The target is a phage tail assembly protein from Fretibacterium.

Target sequence: MQIKLSHPVVSDGTELRVLNLRRPKVRDVLLAAKIGGTDEEKEIRVLANLCEVAPDVVEELDMADYKKLQDGYRSFFEEDGRA

Starting binder: MSSESFRDLLRRALRGDRSAIREIYRRVERVGDVSEEELESKVEAVIRSGSSFLYMAFMAVMYALSEEGEYSEEELREWLEALFEIIDEHEREQ

All structures and changes in binding described here come from a computational model, and none has been observed experimentally.

## Trial 1

M59, in the binder's fourth helix, rests against the target's F77. What does the swap M59L do?

Prediction: The variant is superior by the score and becomes the current lead. L59 still meets F77, and the binder's F53 now reaches the target's V46. Leucine, less flexible than methionine, may fit more snugly.

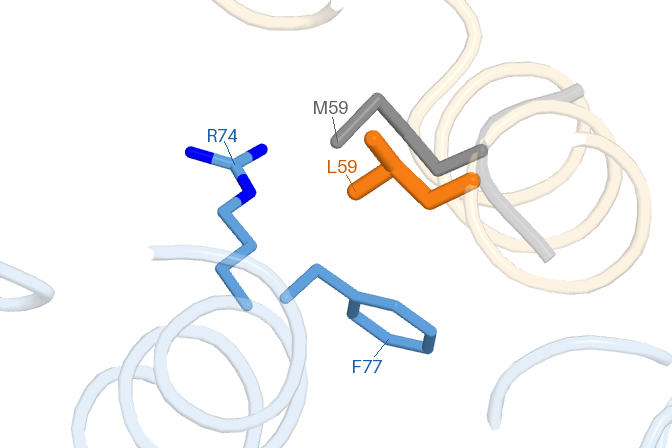
M59L near the target's R74 and F77, with the old side chain gray, the new one orange and target residues blue. These views use one predicted model apiece and draw its polar contacts as dashes; the description keeps to bonds found in a majority of the models.

## Trial 2

R7, in the binder's first helix, touches target residues F77, E78 and E79, near the like-charged R23. F53, in the fourth helix, nestles among the target's V29, A33, D39, K42, E43 and V46. How does R7K/F53M fare?

Prediction: It is far inferior by the score, and the model cannot place it reliably. Losing the well-surrounded aromatic ring is a plausible cause, though the swaps are not separated here.

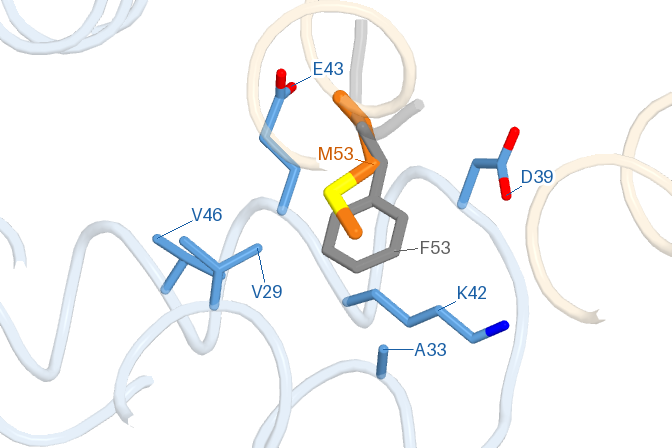
F53M amid the target's V29, A33, D39, K42, E43 and V46.

## Trial 3

The binder's E4, in a loop, has no lasting contact with the target, while R7 lies along target residues F77 to E79. What follows from E4R/R7K?

Prediction: Superior by the score, this pair becomes the current lead. K7 keeps those neighbors, hydrogen-bonds to the target's F76 backbone and no longer sits close to R23. R4 makes no regular contact, though its charge may suit the target's acidic tail. Neither swap can be credited alone, but tolerance of K7 points to F53M as the problem in trial 2.

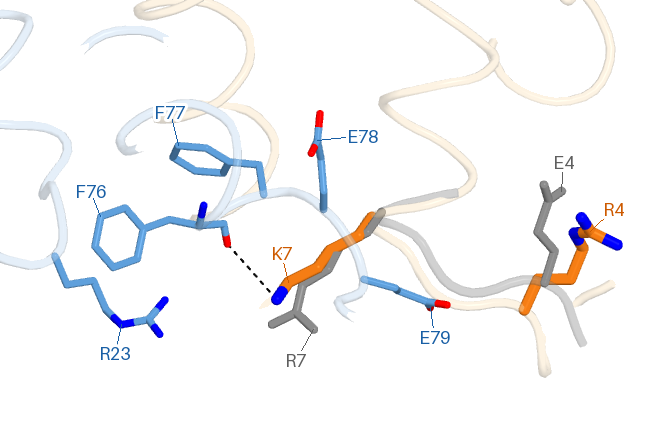
E4R/R7K with the target's R23 and F76 to E79.

## Trial 4

The binder's loop residue S51 hydrogen-bonds to the target's D39, and L59 leans on the target's F77. What happens with S51D/L59V?

Prediction: By the score, it falls far below the current lead, with no dependable binding arrangement. Aspartate probably repels D39, and the shorter valine may also contribute.

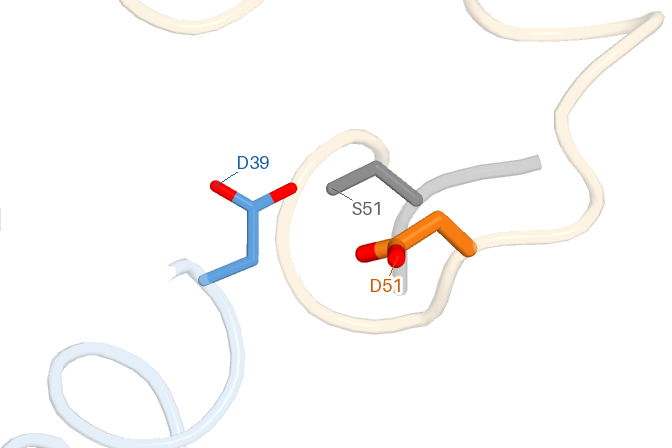
S51D beside the target's D39.

## Trial 5

Next to the pocket holding the binder's F53, its M56 touches the target's E43, V46, L47 and Y73, with a backbone hydrogen bond to Y73. How does F53N/M56E compare?

Prediction: The result is far inferior by the score, and its placement is uncertain. Two hydrophobic side chains turn polar, likely weakening the packing and bringing a negative charge near E43.

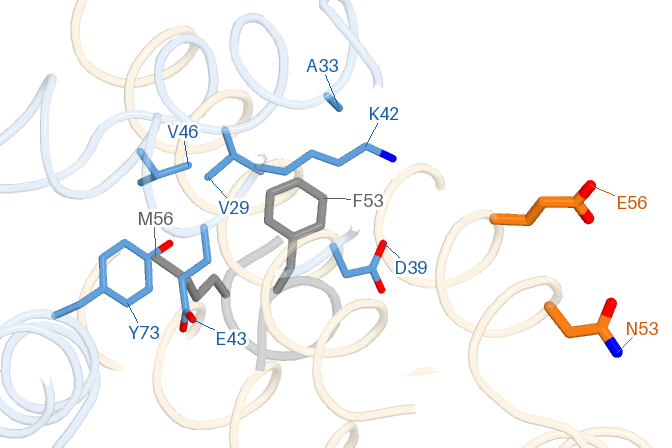
F53N/M56E laid onto the earlier design's pose, near the target's V29, E43, V46 and Y73.

## Trial 6

Y63, in the binder's fourth helix, contacts the target's F77, while its loop residue S72 has no consistent partner. What is the effect of Y63G/S72T?

Prediction: The two designs are about level by the score, and the current lead stays. G63 only grazes F77, and T72 finds no partner either. The tyrosine ring therefore seems dispensable.

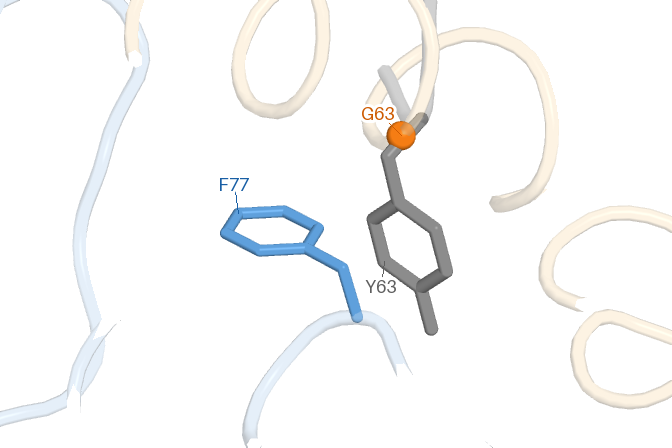
Y63G beside the target's F77.

## Trial 7

The binder's L59 and Y63 both lie against the target's F77. Where does L59V/Y63V stand?

Prediction: It is inferior by the score, by a wide margin. Both valines still touch F77, so the contacts do not explain the drop. Valine branches close to the backbone and suits helices poorly, which could matter at either position.

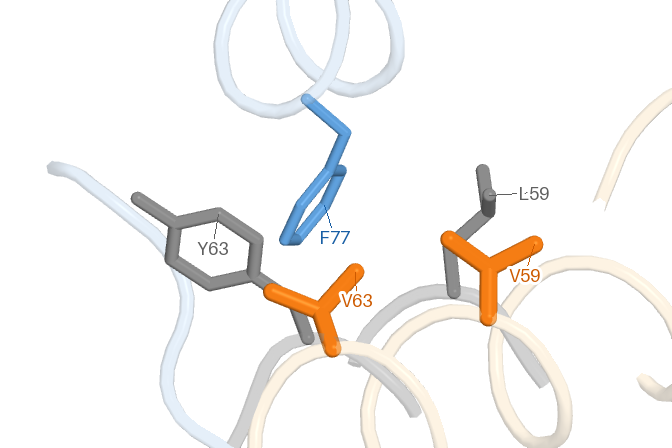
L59V/Y63V around the target's F77.

## Trial 8

The binder's F53 spans a pocket running from the target's V29 to V46. What does F53I do?

Prediction: This single swap is far inferior by the score. I53 retains A33, D39 and K42 but loses V29, E43 and V46. Other contacts rearrange, with the binder's M56 leaving the target's L47. Hydrophobicity alone seems insufficient without the ring's reach and shape.

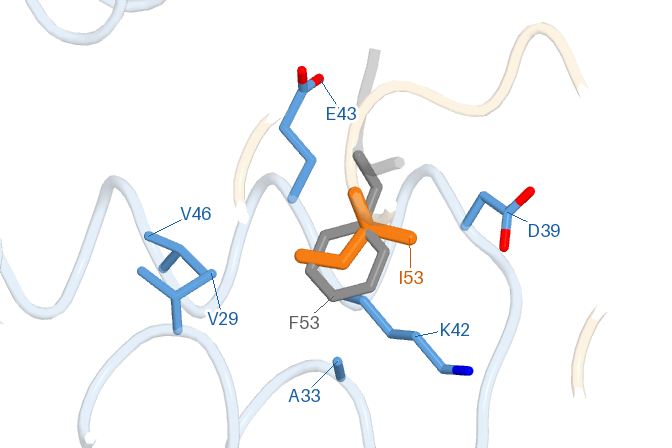
F53I among the target's V29, A33, D39, K42, E43 and V46.

## Trial 9

S52, in the binder's fourth helix, hydrogen-bonds to the target's E43, and L59 meets the target's F77. How does S52A/L59I perform?

Prediction: The model finds no convincing placement for a variant that is far inferior by the score. Alanine lacks serine's hydroxyl, and isoleucine branches early, like valine. Either could be responsible.

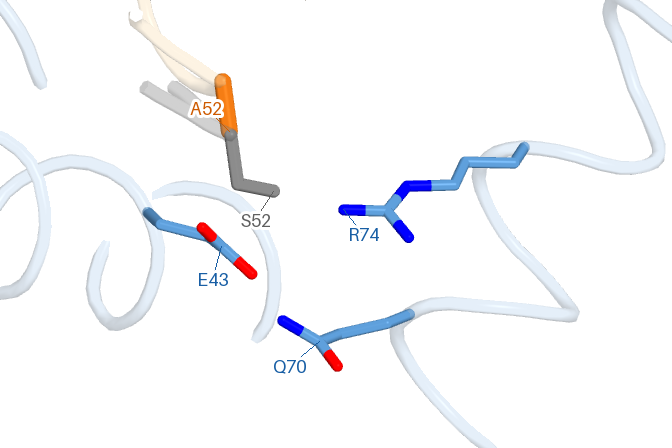
S52A near the target's E43, Q70 and R74.

## Trial 10

The binder's L59 sits against the target's F77. What comes of L59M, which restores the starting residue?

Prediction: It is inferior by the score, consistent with trial 1. M59 still touches F77, but the binder's K7 loses its links to the target's F76 backbone and E79. Leucine may help position this end of the interface.

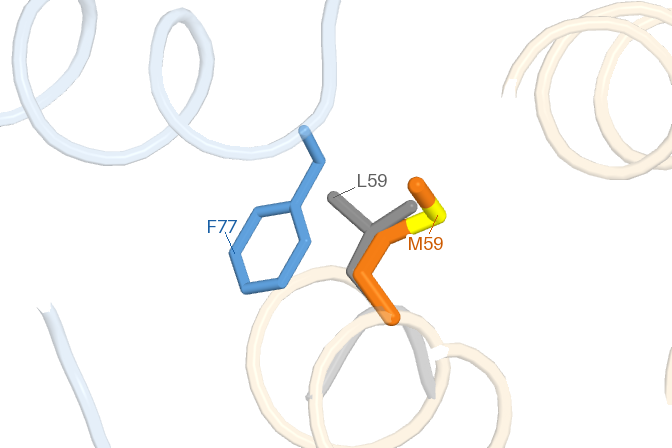
L59M beside the target's F77.

## Trial 11

The binder's F53 touches both nonpolar and charged target residues, including V29, V46, D39 and K42. What happens with F53Q?

Prediction: By the score, glutamine is far inferior. Q53 stays with D39, K42 and E43, making a backbone hydrogen bond to D39, but loses V29, A33 and V46. The binder shifts, and its K7 leaves target residues F76 to E78. The ring's nonpolar contacts apparently help hold the whole binder in place.

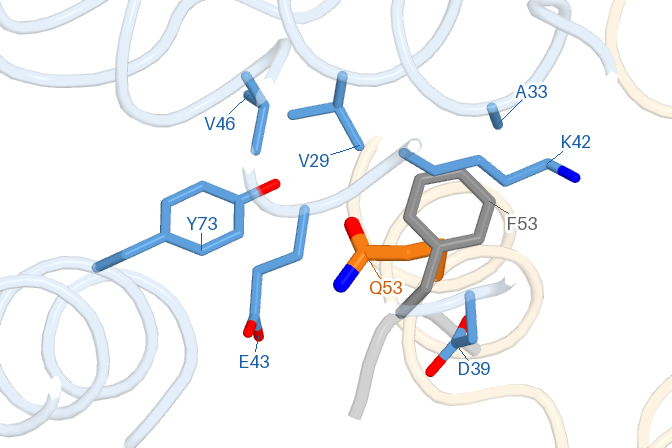
F53Q with target residues including V29, D39, K42, E43 and V46.

## Trial 12

In the binder's fourth helix, A60 brushes the target's V26, V29, Y73 and F77, and A64 brushes V26. How does A60L/A64G fare?

Prediction: The pair proves far inferior by the score. L60 presses on the target's P24, K25, V26, V29 and F77, while G64 loses touch, and the binder's K7 leaves the target's E79. Despite its added contacts, leucine may crowd a tight space, or glycine may loosen the helix.

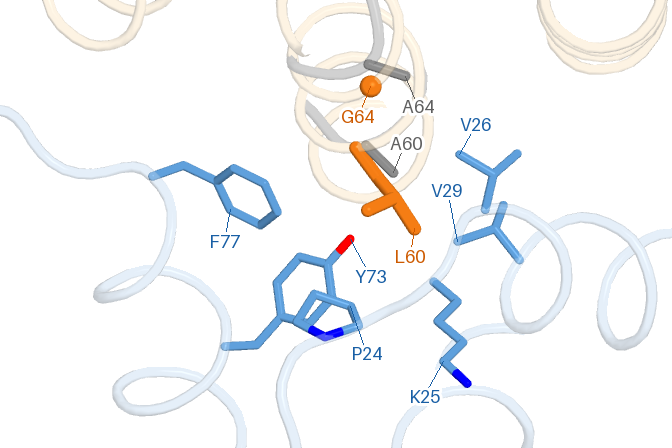
A60L/A64G near the target's P24, K25, V26, V29, Y73 and F77.

## Trial 13

L54, also in the binder's fourth helix, skims the target's D39, and A60 faces a largely nonpolar patch around the target's V26. What does L54Y/A60K bring?

Prediction: It is far inferior by the score, with no trustworthy docking. A long, charged lysine probably fits that patch badly, although the tyrosine may share the blame.

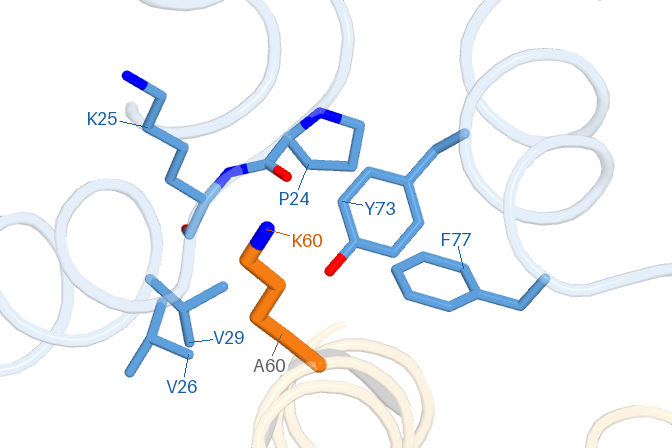
A60K laid onto the earlier design's pose, near the target's V26, V29, Y73 and F77.

## Trial 14

The binder's F53 fills the space between the target's V29, A33, K42 and V46. What is the outcome of F53S?

Prediction: Serine is far inferior by the score. S53 makes only glancing contact with the target's A33, D39 and K42. The binder shifts, and its K7 loses the same partners as with F53Q. So small a side chain presumably leaves the pocket unfilled.

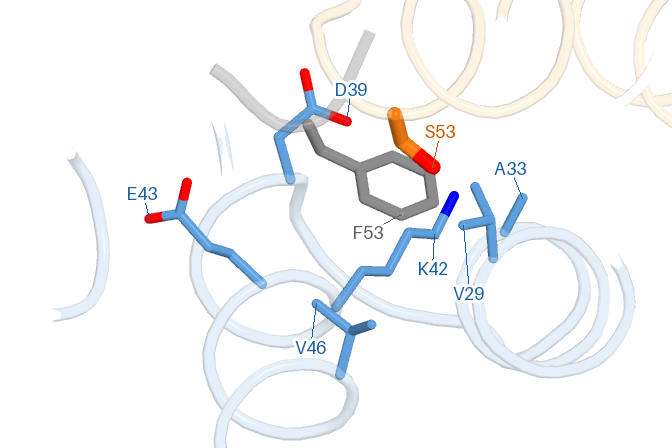
F53S amid the target's V29, A33, D39, K42, E43 and V46.

## Trial 15

The binder's L59 adjoins the ring of the target's F77. How does L59Y compare?

Prediction: Tyrosine is inferior to leucine by the score. Y59 also touches F77, so the contacts offer no explanation. The site may simply match leucine's shape better.

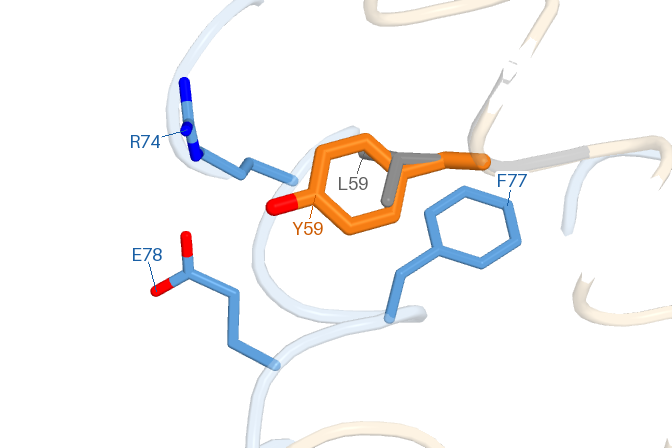
L59Y near the target's R74, F77 and E78.

## Trial 16

W79, in the binder's fifth helix, covers the target's V26 and L30, while L59 meets the target's F77. What does L59M/W79N do?

Prediction: It roughly ties by the score, leaving the current lead in place. M59 keeps F77, and N79 keeps only V26. The binder's Y71 now reaches V26, and its R11 bonds to the target's F77 backbone and E79, while K7 loses E78 and E79. Since L59M alone is inferior, W79N appears to compensate.

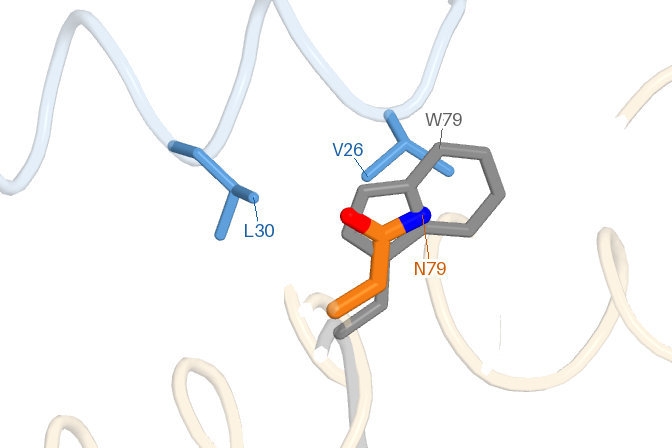
W79N beside the target's V26 and L30.

## Trial 17

Y55, in the binder's fourth helix, lightly touches the target's R74, and W79 lies over the target's V26 and L30. Where does Y55E/W79N stand?

Prediction: This variant is superior by the score and takes over as the current lead. E55 forms a salt bridge with R74. N79 keeps V26, which the binder's Y71 again reaches, perhaps because tryptophan's bulk is gone. Both swaps may help, but their shares are unknown.

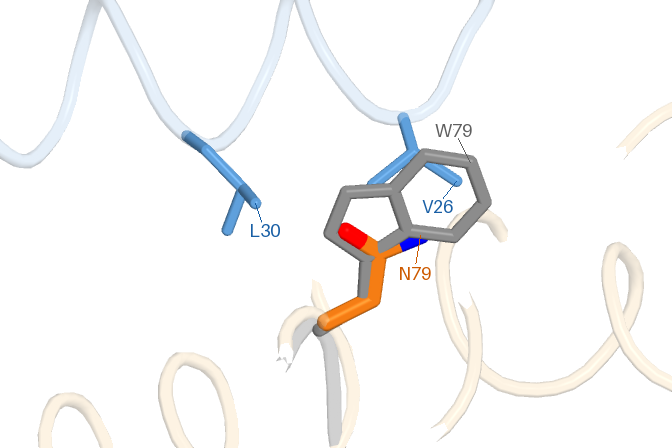
W79N next to the target's V26 and L30.

## Trial 18

The binder's loop residue Y71 touches the target's V26 and hydrogen-bonds to its backbone, and N79 touches V26 too. What follows from Y71F/N79M?

Prediction: By the score it is inferior, so the current lead stands. M79 still meets V26, but F71 no longer holds on to the target. The missing hydroxyl is a likely cause, though methionine could also crowd the loop.

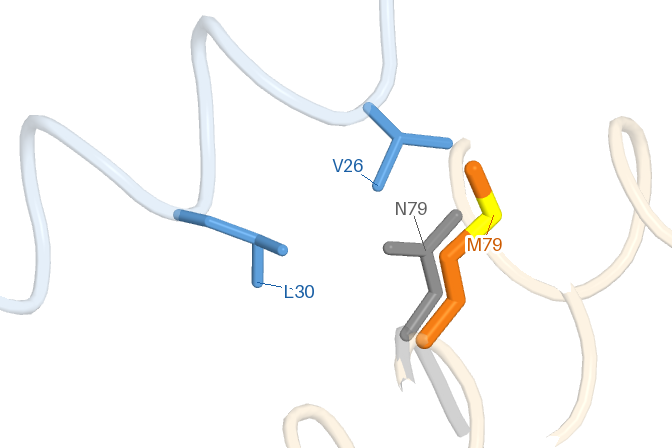
N79M near the target's V26 and L30.

## What the target wants

The best design carries E4R/R7K/Y55E/M59L/W79N. It is far superior to the start by the score, and its interface is modelled with confidence.

Final binder: MSSRSFKDLLRRALRGDRSAIREIYRRVERVGDVSEEELESKVEAVIRSGSSFLEMAFLAVMYALSEEGEYSEEELRENLEALFEIIDEHEREQ

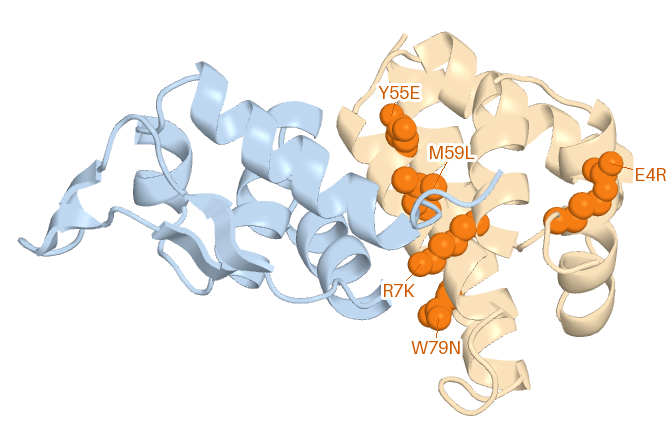
The final complex, with the target pale blue, the binder pale orange and side chains that differ from the start as orange spheres.

The predictions favor a hydrophobic center on the binder's fourth helix. Phenylalanine at 53 has the strongest support, filling the pocket between the target's V29 and V46. Leucine is preferred at 59, against the target's F77. Methionine at 56 and small alanines at 60 and 64 look worth keeping, though they are changed only in pairs. Y63 seems to matter less.

Around that center, the favored design offers polar partners. The binder's S51 and H90 hydrogen-bond to the target's D39, S52 to E43, K7 to the F76 backbone and Y71 to the V26 backbone, while E55 pairs with R74. Asparagine at binder position 79 appears to leave room for Y71.

The predictions argue against replacing the binder's F53, or using methionine or tyrosine at 59. Less certainly, since the evidence comes from paired swaps, they disfavor acidic residues at 51 or 56, valine or isoleucine at 59, bulk at 60, and losing the hydroxyl at 52 or 71.